# Mutating a nanobody against a DUF1330 domain-containing protein

The target, a DUF1330 domain-containing protein from Cellvibrionaceae: MSKNNQPAFLLVCGETTGAPMDPEYVKRSAPIAMQTGLMPIAIGEVGNQVEVLEGELPEGVGFVAIEQFPSMDALKEFYHSEQYQSAIPFRKDSFKINFLAAVDGLSQADLEARAKAAAELVE

The starting nanobody: QVQLQESGGGLVQPGGSLRLSCAASGRAENAVASSWFRQAPGKEREFVAVAFLDDGSTFYADSVQGRFTVSRDDAKNTVYLQMNSLKPEDTAVYYCAILVLPYLGFWDFYWGQGTQVTVSS

A model of the two together, with the target as the first chain:
């Protein structure tokens, strides 16, 4: 198992049904989310907090979210935990996932190196 | 919008006890749980305890299980953290937080300002 010194992000696109979230989903998912360091950093409904500037979102998408974790290992611990997996059936009446993707973030060192390299090309 | 204020922190000797309080004012639409986190210097904020509003069920981090108890007084709109058998590693700023479910289905927190707990001889 490799440890990652950079953040990771869970990208969510889904459709809300309008039904209230089942409290069982929250009870099963929230403790493990808290323990693994999940931090919601963006969430919004299309047409409200989410503005489409170009193109189209996948059919049916009603919300977009970005959840940050301290590392990819933490993100995978959350998602693959027995606790979170047991919660999934309870979210289905309230929203449908179009996709759920884990993305590695760039470390601060990586960002600085990229900026330095780019500055050297522009003389 | 809800405002949270912690109190009850202080300096205590190892093995001692403290009770933290978190008073909520204002309105927290879609609130589902009250919780406690802590952050020691140079460390990330970590989960301590949560109490769900609907049935009062509670969950604790392994490091505090059996020593800390979270409770609520609904009439005072206040949540408490009773901390017993305190250890130096419990030294941290303690934050209360209200877990909310926004309309869109992913949860977020309203955070308090924090109260310092120091366990030292």
């Amino acid at each position: 198992m490799s440890k990652n010194n950079q953040p990771a992000f869970l990208l969510v696109c889904g459709e809300t049904t309008g039904a209230p979230m089942d409290p069982e989903y929250v009870k099963r998912s929230a403790p493990i989310a808290m323990q693994t360091g999940l931090m919601p950093i963006a969430i919004g409904e299309v047409g409200n907090q989410v503005e489409v500037l170009e193109g189209e979102l996948p059919e049916g998408v009603g919300f977009v979210a970005i959840e940050q974790f301290p590392s990819m290992d933490a993100l995978k611990e959350f998602y693959h935990s027995e606790q979170y997996q047991s919660a999934i059936p309870f979210r289905k009446d309230s929203f449908k996932i179009n996709f759920l993707a884990a993305v590695d973030g760039l470390s601060q060192a990586d960002l600085e190196a990229r900026a330095k390299a780019a500055a050297e090309l522009v003389e | 919008q809800v405002q949270l204020q912690e109190s009850g922190g202080g300096l205590v000797q190892p093995g001692g006890s403290l009770r933290l309080s978190c008073a909520a004012s204002g309105r927290a639409e879609n609130a589902v749980a009250s919780s406690w986190f802590r952050q020691a210097p140079g460390k990330e904020r970590e989960f301590v305890a949560v109490a769900f509003l609907d049935d009062g069920s509670t969950f604790y981090a392994d490091s505090v299980q059996g020593r800390f108890t979270v409770s609520r007084d609904d009439a005072k709109n206040t949540v408490y953290l009773q901390m017993n058998s305190l250890k130096p590693e419990d030294t941290a700023v303690y934050y209360c937080a209200i877990l909310v479910l926004p309309y869109l289905g992913f949860w977020d927190f309203y955070w308090g300002q924090g109260t310092q707990v120091t366990v030292s001889s």

The site has two parts. The nanobody's framework and CDR2 loop meet a helical stretch bearing target Lys27, Pro31 and Met34, while CDR3 also reaches strands bearing target Ile43, Glu45 and Phe63. Structures and binding effects alike are computed, not measured, and may be mistaken.

Numbering is sequential along each chain, and target residues are labelled as such. Each trial mutates the parent sequence, the best nanobody so far, which is replaced only when predicted affinity rises.

## Trial 1: p.Asp54Asn and p.Tyr103Gly

Asp54 forms a salt bridge with target Lys27, and Tyr103 lies against target Glu45. With both replaced, predicted affinity is about the same. Asn54 only grazes target Pro23 and Gly103 has no stable contact, suggesting that neither original interaction is essential here.

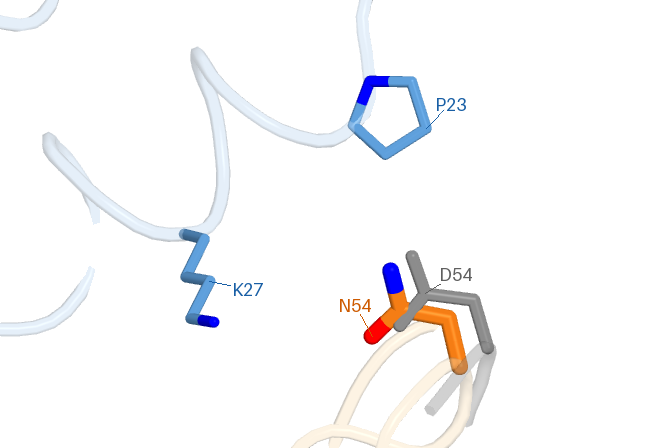
p.Asp54Asn (old side chain gray, new orange) with target Pro23 and Lys27 (blue). Only one of the repeated predictions is pictured each time, with dashes for its possible hydrogen bonds; the text counts only contacts that most of the models share.

## Trial 2: p.Asp55Phe and p.Tyr103Phe

Phenylalanine replaces both Asp55, which pairs with target Lys27, and Tyr103, beside target Glu45. Predicted affinity is far lower. No reliable pose emerges, so losing the charge pair is only a possible cause.

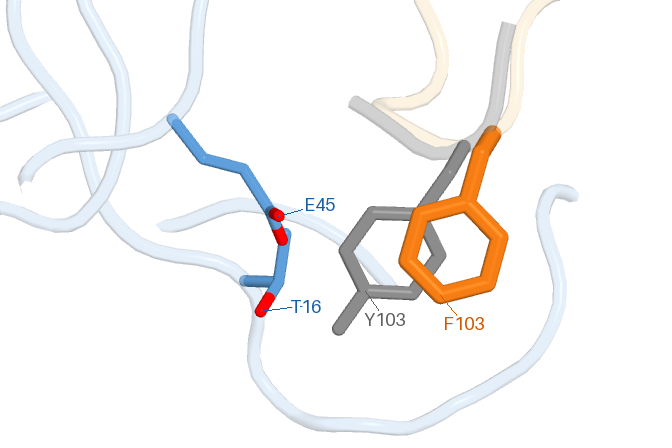
p.Tyr103Phe with target Thr16 and Glu45.

## Trial 3: p.Leu104Gly and p.Gly105Tyr

Leu104 covers target Ile43, Gly44, Glu45 and Phe63, while Gly105 brushes target Met21 and Phe95. Moving the bulk one position along is predicted to boost binding, and both mutations are kept. Gly104 skims target Met21, and Tyr105 meets target Thr16, Phe63 and Phe95. The ring plausibly suits these aromatic neighbours, while glycine may let the loop adjust.

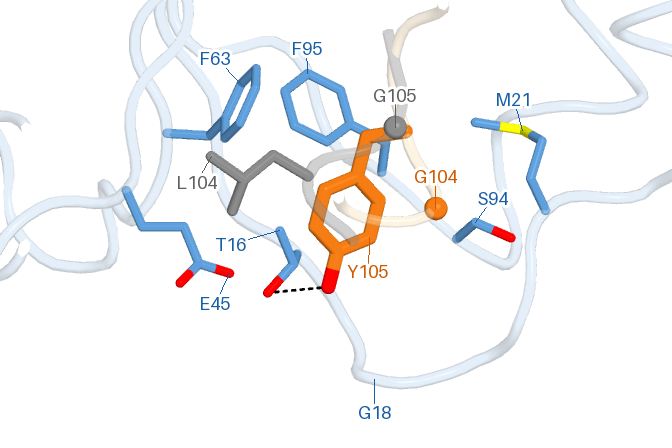
p.Leu104Gly and p.Gly105Tyr with target Thr16, Met21, Phe63 and Phe95.

## Trial 4: p.Tyr103Arg

Tyr103 now rests on target Ile43 and Phe63 and hydrogen-bonds to target Gln49. Arginine leaves predicted affinity essentially unchanged. Its salt bridge with target Glu45 may compensate for the ring's lost contacts.

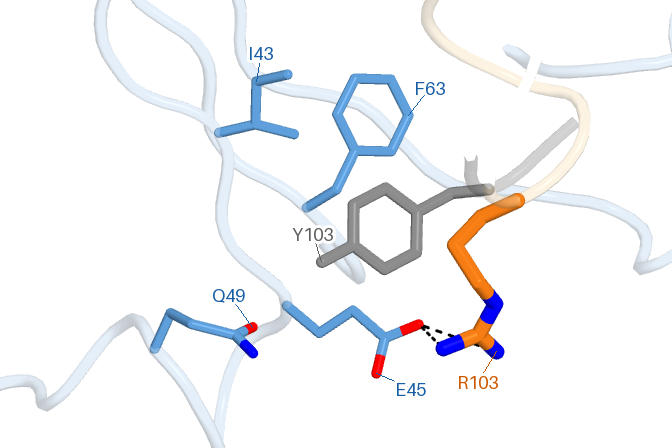
p.Tyr103Arg with target Ile43, Glu45, Gln49 and Phe63.

## Trial 5: p.Phe52Asn and p.Phe59Tyr

Phe52 spans target Lys27, Ala30 and Pro31, and Phe59 shares that proline. These mutations are predicted to diminish binding. Tyr59 keeps its contact, but Asn52 reaches only target Lys27, and Tyr105 trades target Thr16 and Phe63 for target Arg91. Poorer nonpolar coverage of the helix may contribute.

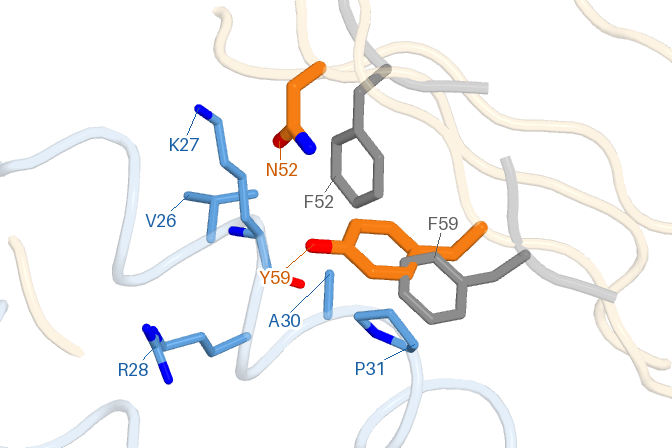
p.Phe52Asn and p.Phe59Tyr with target Lys27, Ala30 and Pro31.

## Trial 6: p.Leu99Asn and p.Tyr105Gln

Amides replace Leu99, against target Met34, and Tyr105, against target Thr16, Phe63 and Phe95. Predicted affinity is much lower. Gln105 contacts target Arg91 and Phe95; Asn99 scarcely reaches target Met34, which Phe109 also loses. Polar amides probably make poor partners for these largely hydrophobic patches.

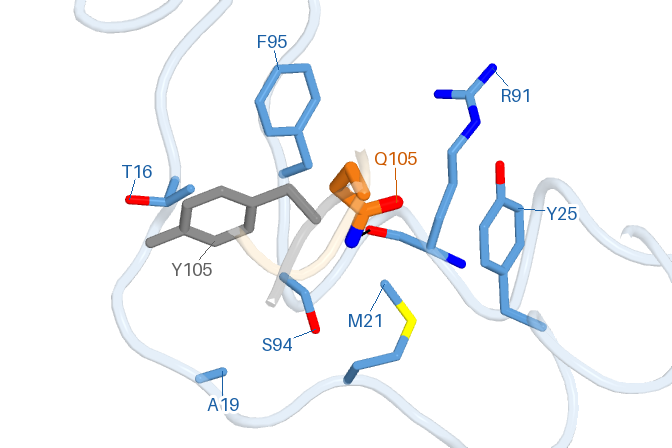
p.Tyr105Gln with target Thr16, Arg91 and Phe95.

## Trial 7: p.Asp55Phe and p.Trp107Thr

Asp55 pairs with target Lys27, while Trp107 sits against target Ser29, Ala33 and Leu38. Replacing both is predicted to diminish binding sharply. The complex cannot be modelled confidently, and either the lost charge or the lost ring could matter.

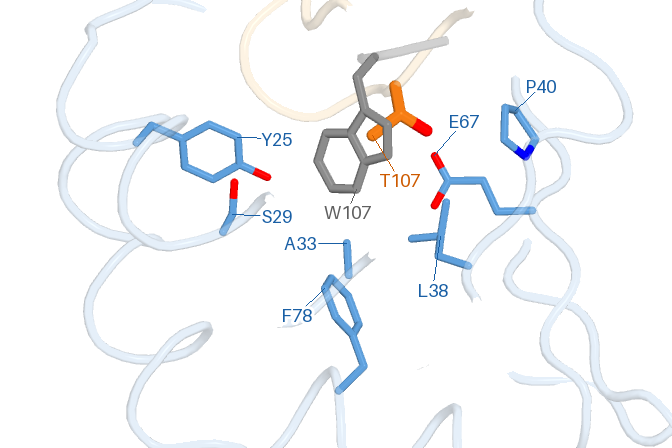
p.Trp107Thr with target Ser29, Ala33 and Leu38.

## Trial 8: p.Val50Tyr and p.Asp54Val

Val50 touches target Met34, and Asp54 bridges to target Lys27. The double mutant has far lower predicted affinity. Tyr50 contacts target Ala30 and Met34, and Val54 rests on target Pro23. Since trial 1 tolerates losing this salt bridge, crowding by tyrosine is a plausible cause, though valine may also fit poorly.

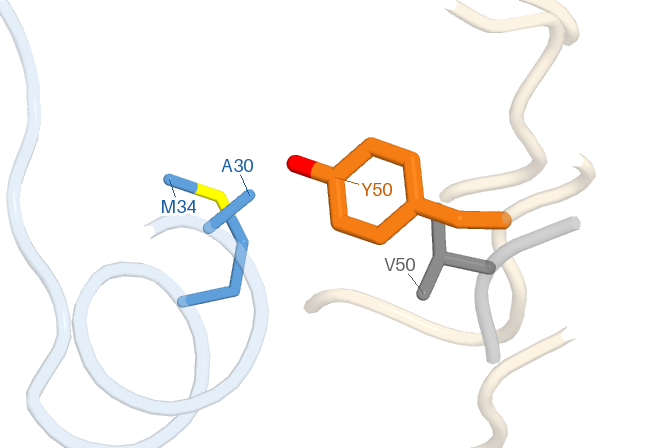
p.Val50Tyr with target Ala30 and Met34.

## Trial 9: p.Leu99Phe and p.Tyr105Ser

Leu99, on target Met34, grows, while Tyr105, on target Thr16, Phe63 and Phe95, shrinks. Predicted affinity is far lower. Ser105 retains only target Phe63. Phe99 meets target Ala30 and Met34, but Phe37 loses that methionine. One site may be underfilled and the other crowded.

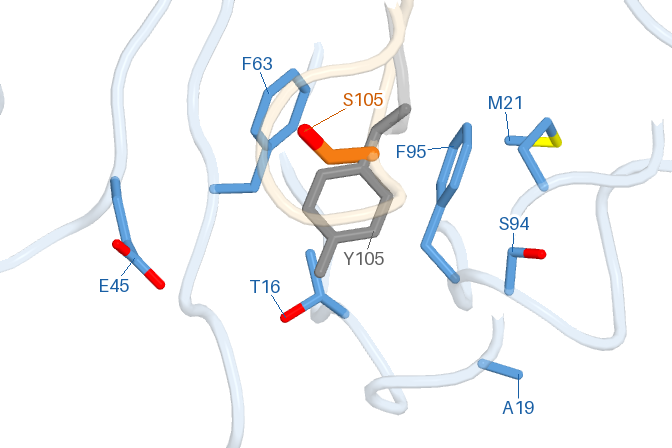
p.Tyr105Ser with target Thr16, Phe63 and Phe95.

## Trial 10: p.Pro102Val

Pro102 makes no lasting contact with the target. With valine, predicted affinity is higher, and the mutation joins the parent sequence. Val102 reaches target Ile43, while Tyr105 shifts from target Phe63 to target Met21. The gain likely reflects new hydrophobic contact, release of proline's backbone constraint, or both.

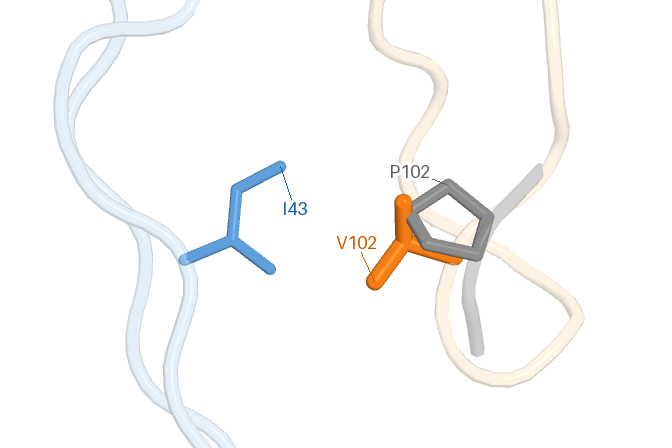
p.Pro102Val with target Ile43.

## Trial 11: p.Phe59Trp and p.Asp108Ile

Phe59 leans on target Pro31, and Asp108 on target Pro40. Predicted affinity hardly moves when they are replaced. Each new side chain keeps its proline partner, while Phe52 loses target Val26 and Ala30, perhaps cancelling any benefit from added nonpolar surface.

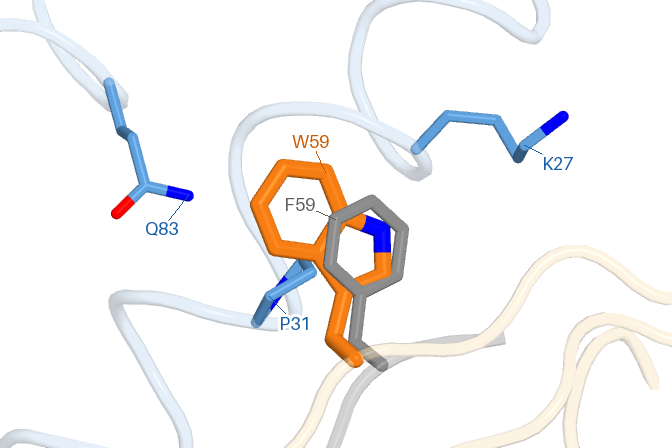
p.Phe59Trp with target Lys27, Pro31 and Gln83.

## Trial 12: p.Ser35Arg

Ser35, in CDR1, lies against target Met34. Arginine is predicted to diminish binding greatly. There is no dependable pose to inspect, but a long, charged side chain probably fits badly in the hydrophobic cluster around that methionine.

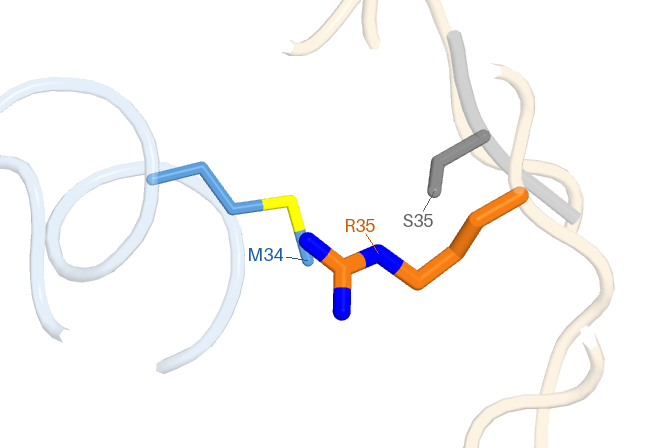
p.Ser35Arg with target Met34.

## Trial 13: p.Asp55Tyr and p.Tyr105Thr

Asp55 pairs with target Lys27. Tyr105 contacts target Thr16, Met21, Ser94 and Phe95 and hydrogen-bonds to the backbone of target Ala19. Mutating both gives lower predicted affinity. Tyr55 finds no steady partner and Thr105 keeps only target Met21 and Phe95, although Val32 gains target Val26. Either loss could explain the decline.

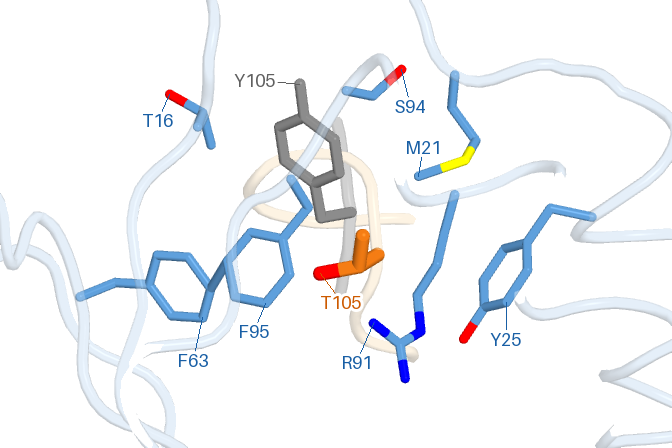
p.Tyr105Thr with target Thr16, Met21, Ser94 and Phe95.

## Trial 14: p.Ser34Thr and p.Asp108Ser

The nanobody's Ser34 has no consistent target contact, while Asp108 touches target Pro40. Predicted affinity stays about level. Thr34 remains unengaged and Ser108 just brushes target Pro40 and Ile43, suggesting that the aspartate contributes little.

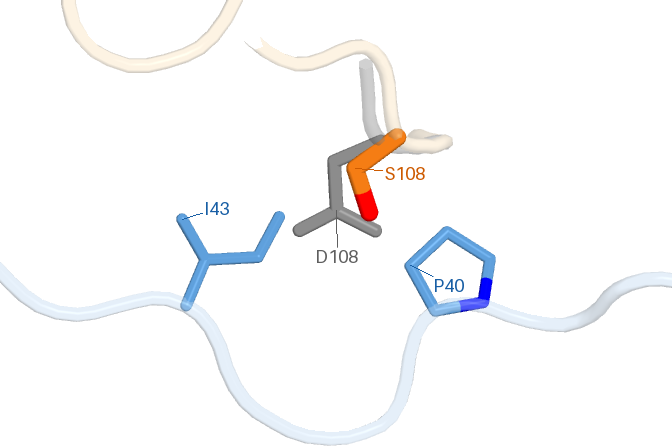
p.Asp108Ser with target Pro40 and Ile43.

## Trial 15: p.Phe59Leu

Phe59 presents its ring to target Pro31. Leucine is predicted to diminish binding. It still touches the proline; elsewhere, Glu44 gains target Pro70 and Phe52 loses target Val26 and Ala30. Trial 11 tolerates those same losses, so the missing aromatic face, a good partner for proline, is the likelier cause.

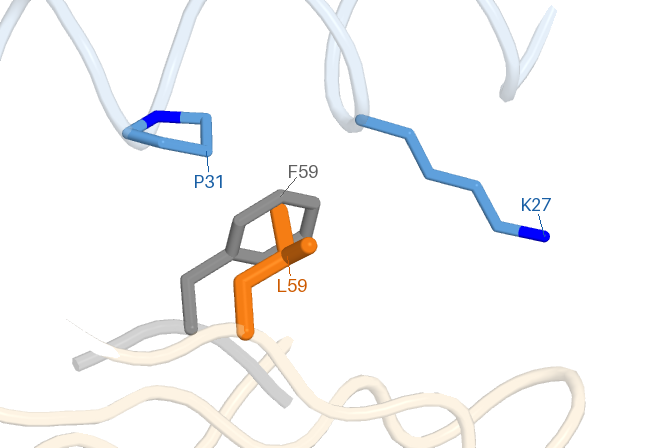
p.Phe59Leu with target Lys27 and Pro31.

## Trial 16: p.Leu99His

Leu99, against target Met34, now changes alone. Predicted affinity is much lower. His99 keeps the contact, but Phe109 loses target Met34 and Trp107 loses target Leu38. The polar ring seems to unsettle neighbouring packing; together with trials 6 and 9, this suggests that both shape and hydrophobicity matter here.

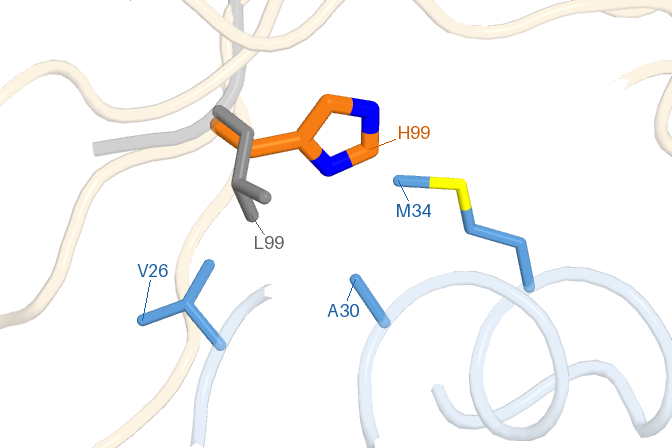
p.Leu99His with target Val26, Ala30 and Met34.

## Trial 17: p.Val102Tyr and p.Asp108Ile

Val102 contacts target Ile43, and Asp108 target Pro40. The pair of mutations is predicted to diminish binding. Tyr102 holds target Ile43 but Tyr103 loses it, and Ile108 only skims target Pro40 and Ile43. Because trial 11 tolerates Ile108, excess bulk at 102 is the stronger suspect.

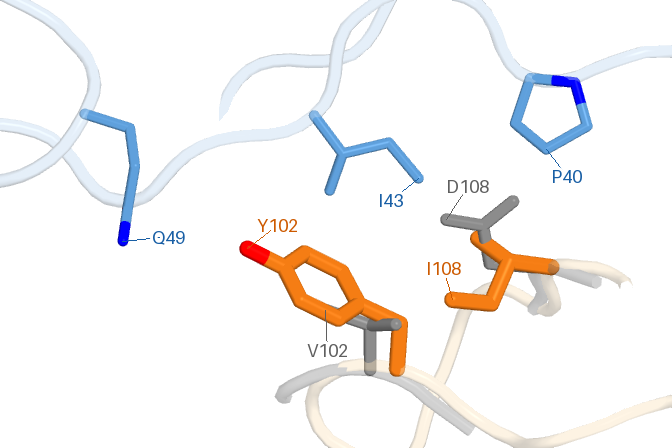
p.Val102Tyr and p.Asp108Ile with target Pro40, Ile43 and Gln49.

## Trial 18: p.Asp54Glu and p.Trp107Tyr

Asp54 bridges to target Lys27, and Trp107 lies on target Ala30, Ala33 and Leu38. After mutation, predicted affinity is far higher, and both changes are kept. Glu54 preserves the bridge and adds target Pro23. Tyr107 retains both alanines and hydrogen-bonds to target Ser29. Val32, Asp55 and Leu101 gain packing against target Val26, Lys27 and Met21, respectively. A longer acid and a slimmer ring may seat the helix better, but their contributions cannot be separated.

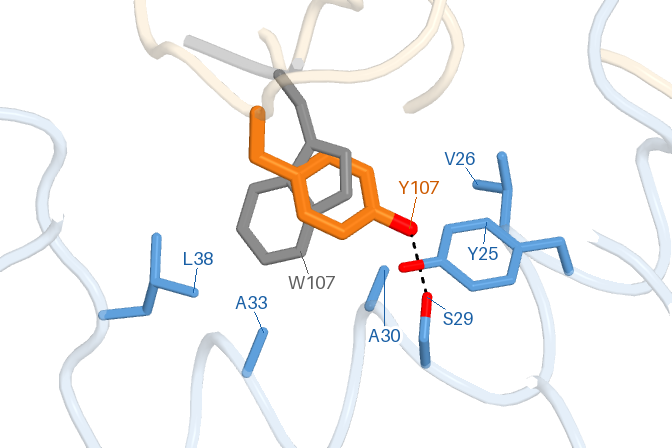
p.Trp107Tyr with target Ser29, Ala30, Ala33 and Leu38.

## The final design

The best design combines p.Asp54Glu, p.Pro102Val, p.Leu104Gly, p.Gly105Tyr and p.Trp107Tyr. Its interface is confidently modelled, and its predicted affinity is far higher than the starting nanobody's.

Final sequence: QVQLQESGGGLVQPGGSLRLSCAASGRAENAVASSWFRQAPGKEREFVAVAFLEDGSTFYADSVQGRFTVSRDDAKNTVYLQMNSLKPEDTAVYYCAILVLVYGYFYDFYWGQGTQVTVSS

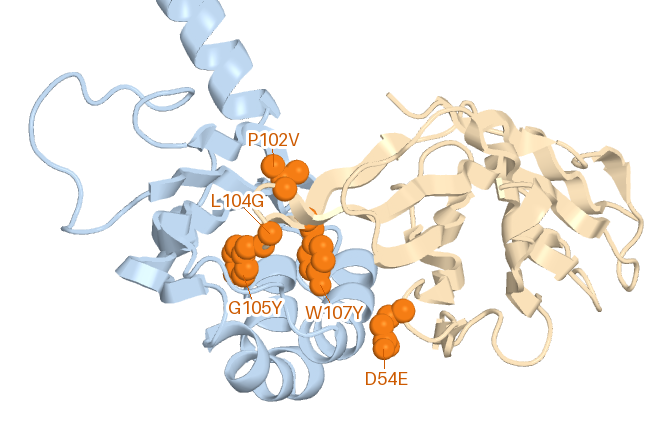
The final complex, with the target pale blue, the nanobody pale orange and mutated side chains as orange spheres.

## What this target wants

Around target Met34, the predictions favor a close-fitting hydrophobic cradle of Phe37, Phe47, Val50 and Phe109, supported by leucine at 99 and a small residue at 35. Along the helix, they favor aromatic rings at 52 and 59 over target Pro31, and acids at 54 and 55 facing target Lys27. Glu54 combined with Tyr107, whose hydroxyl can serve target Ser29, fares best.

Across the strands, they favor compact, hydrophobic Val102 on target Ile43, and Gly104 followed by Tyr105 against target Met21 and Phe95. Phe106 also covers this surface, though it is never varied. Positions 103 and 108 appear more permissive.

The clearest substitutions to avoid are Arg35, His99 and Leu59, each predicted to diminish binding on its own. Paired mutations also argue, less directly, against bulky rings at 50 or 102, smaller polar residues at 52 or 105, and aromatic replacements for Asp55.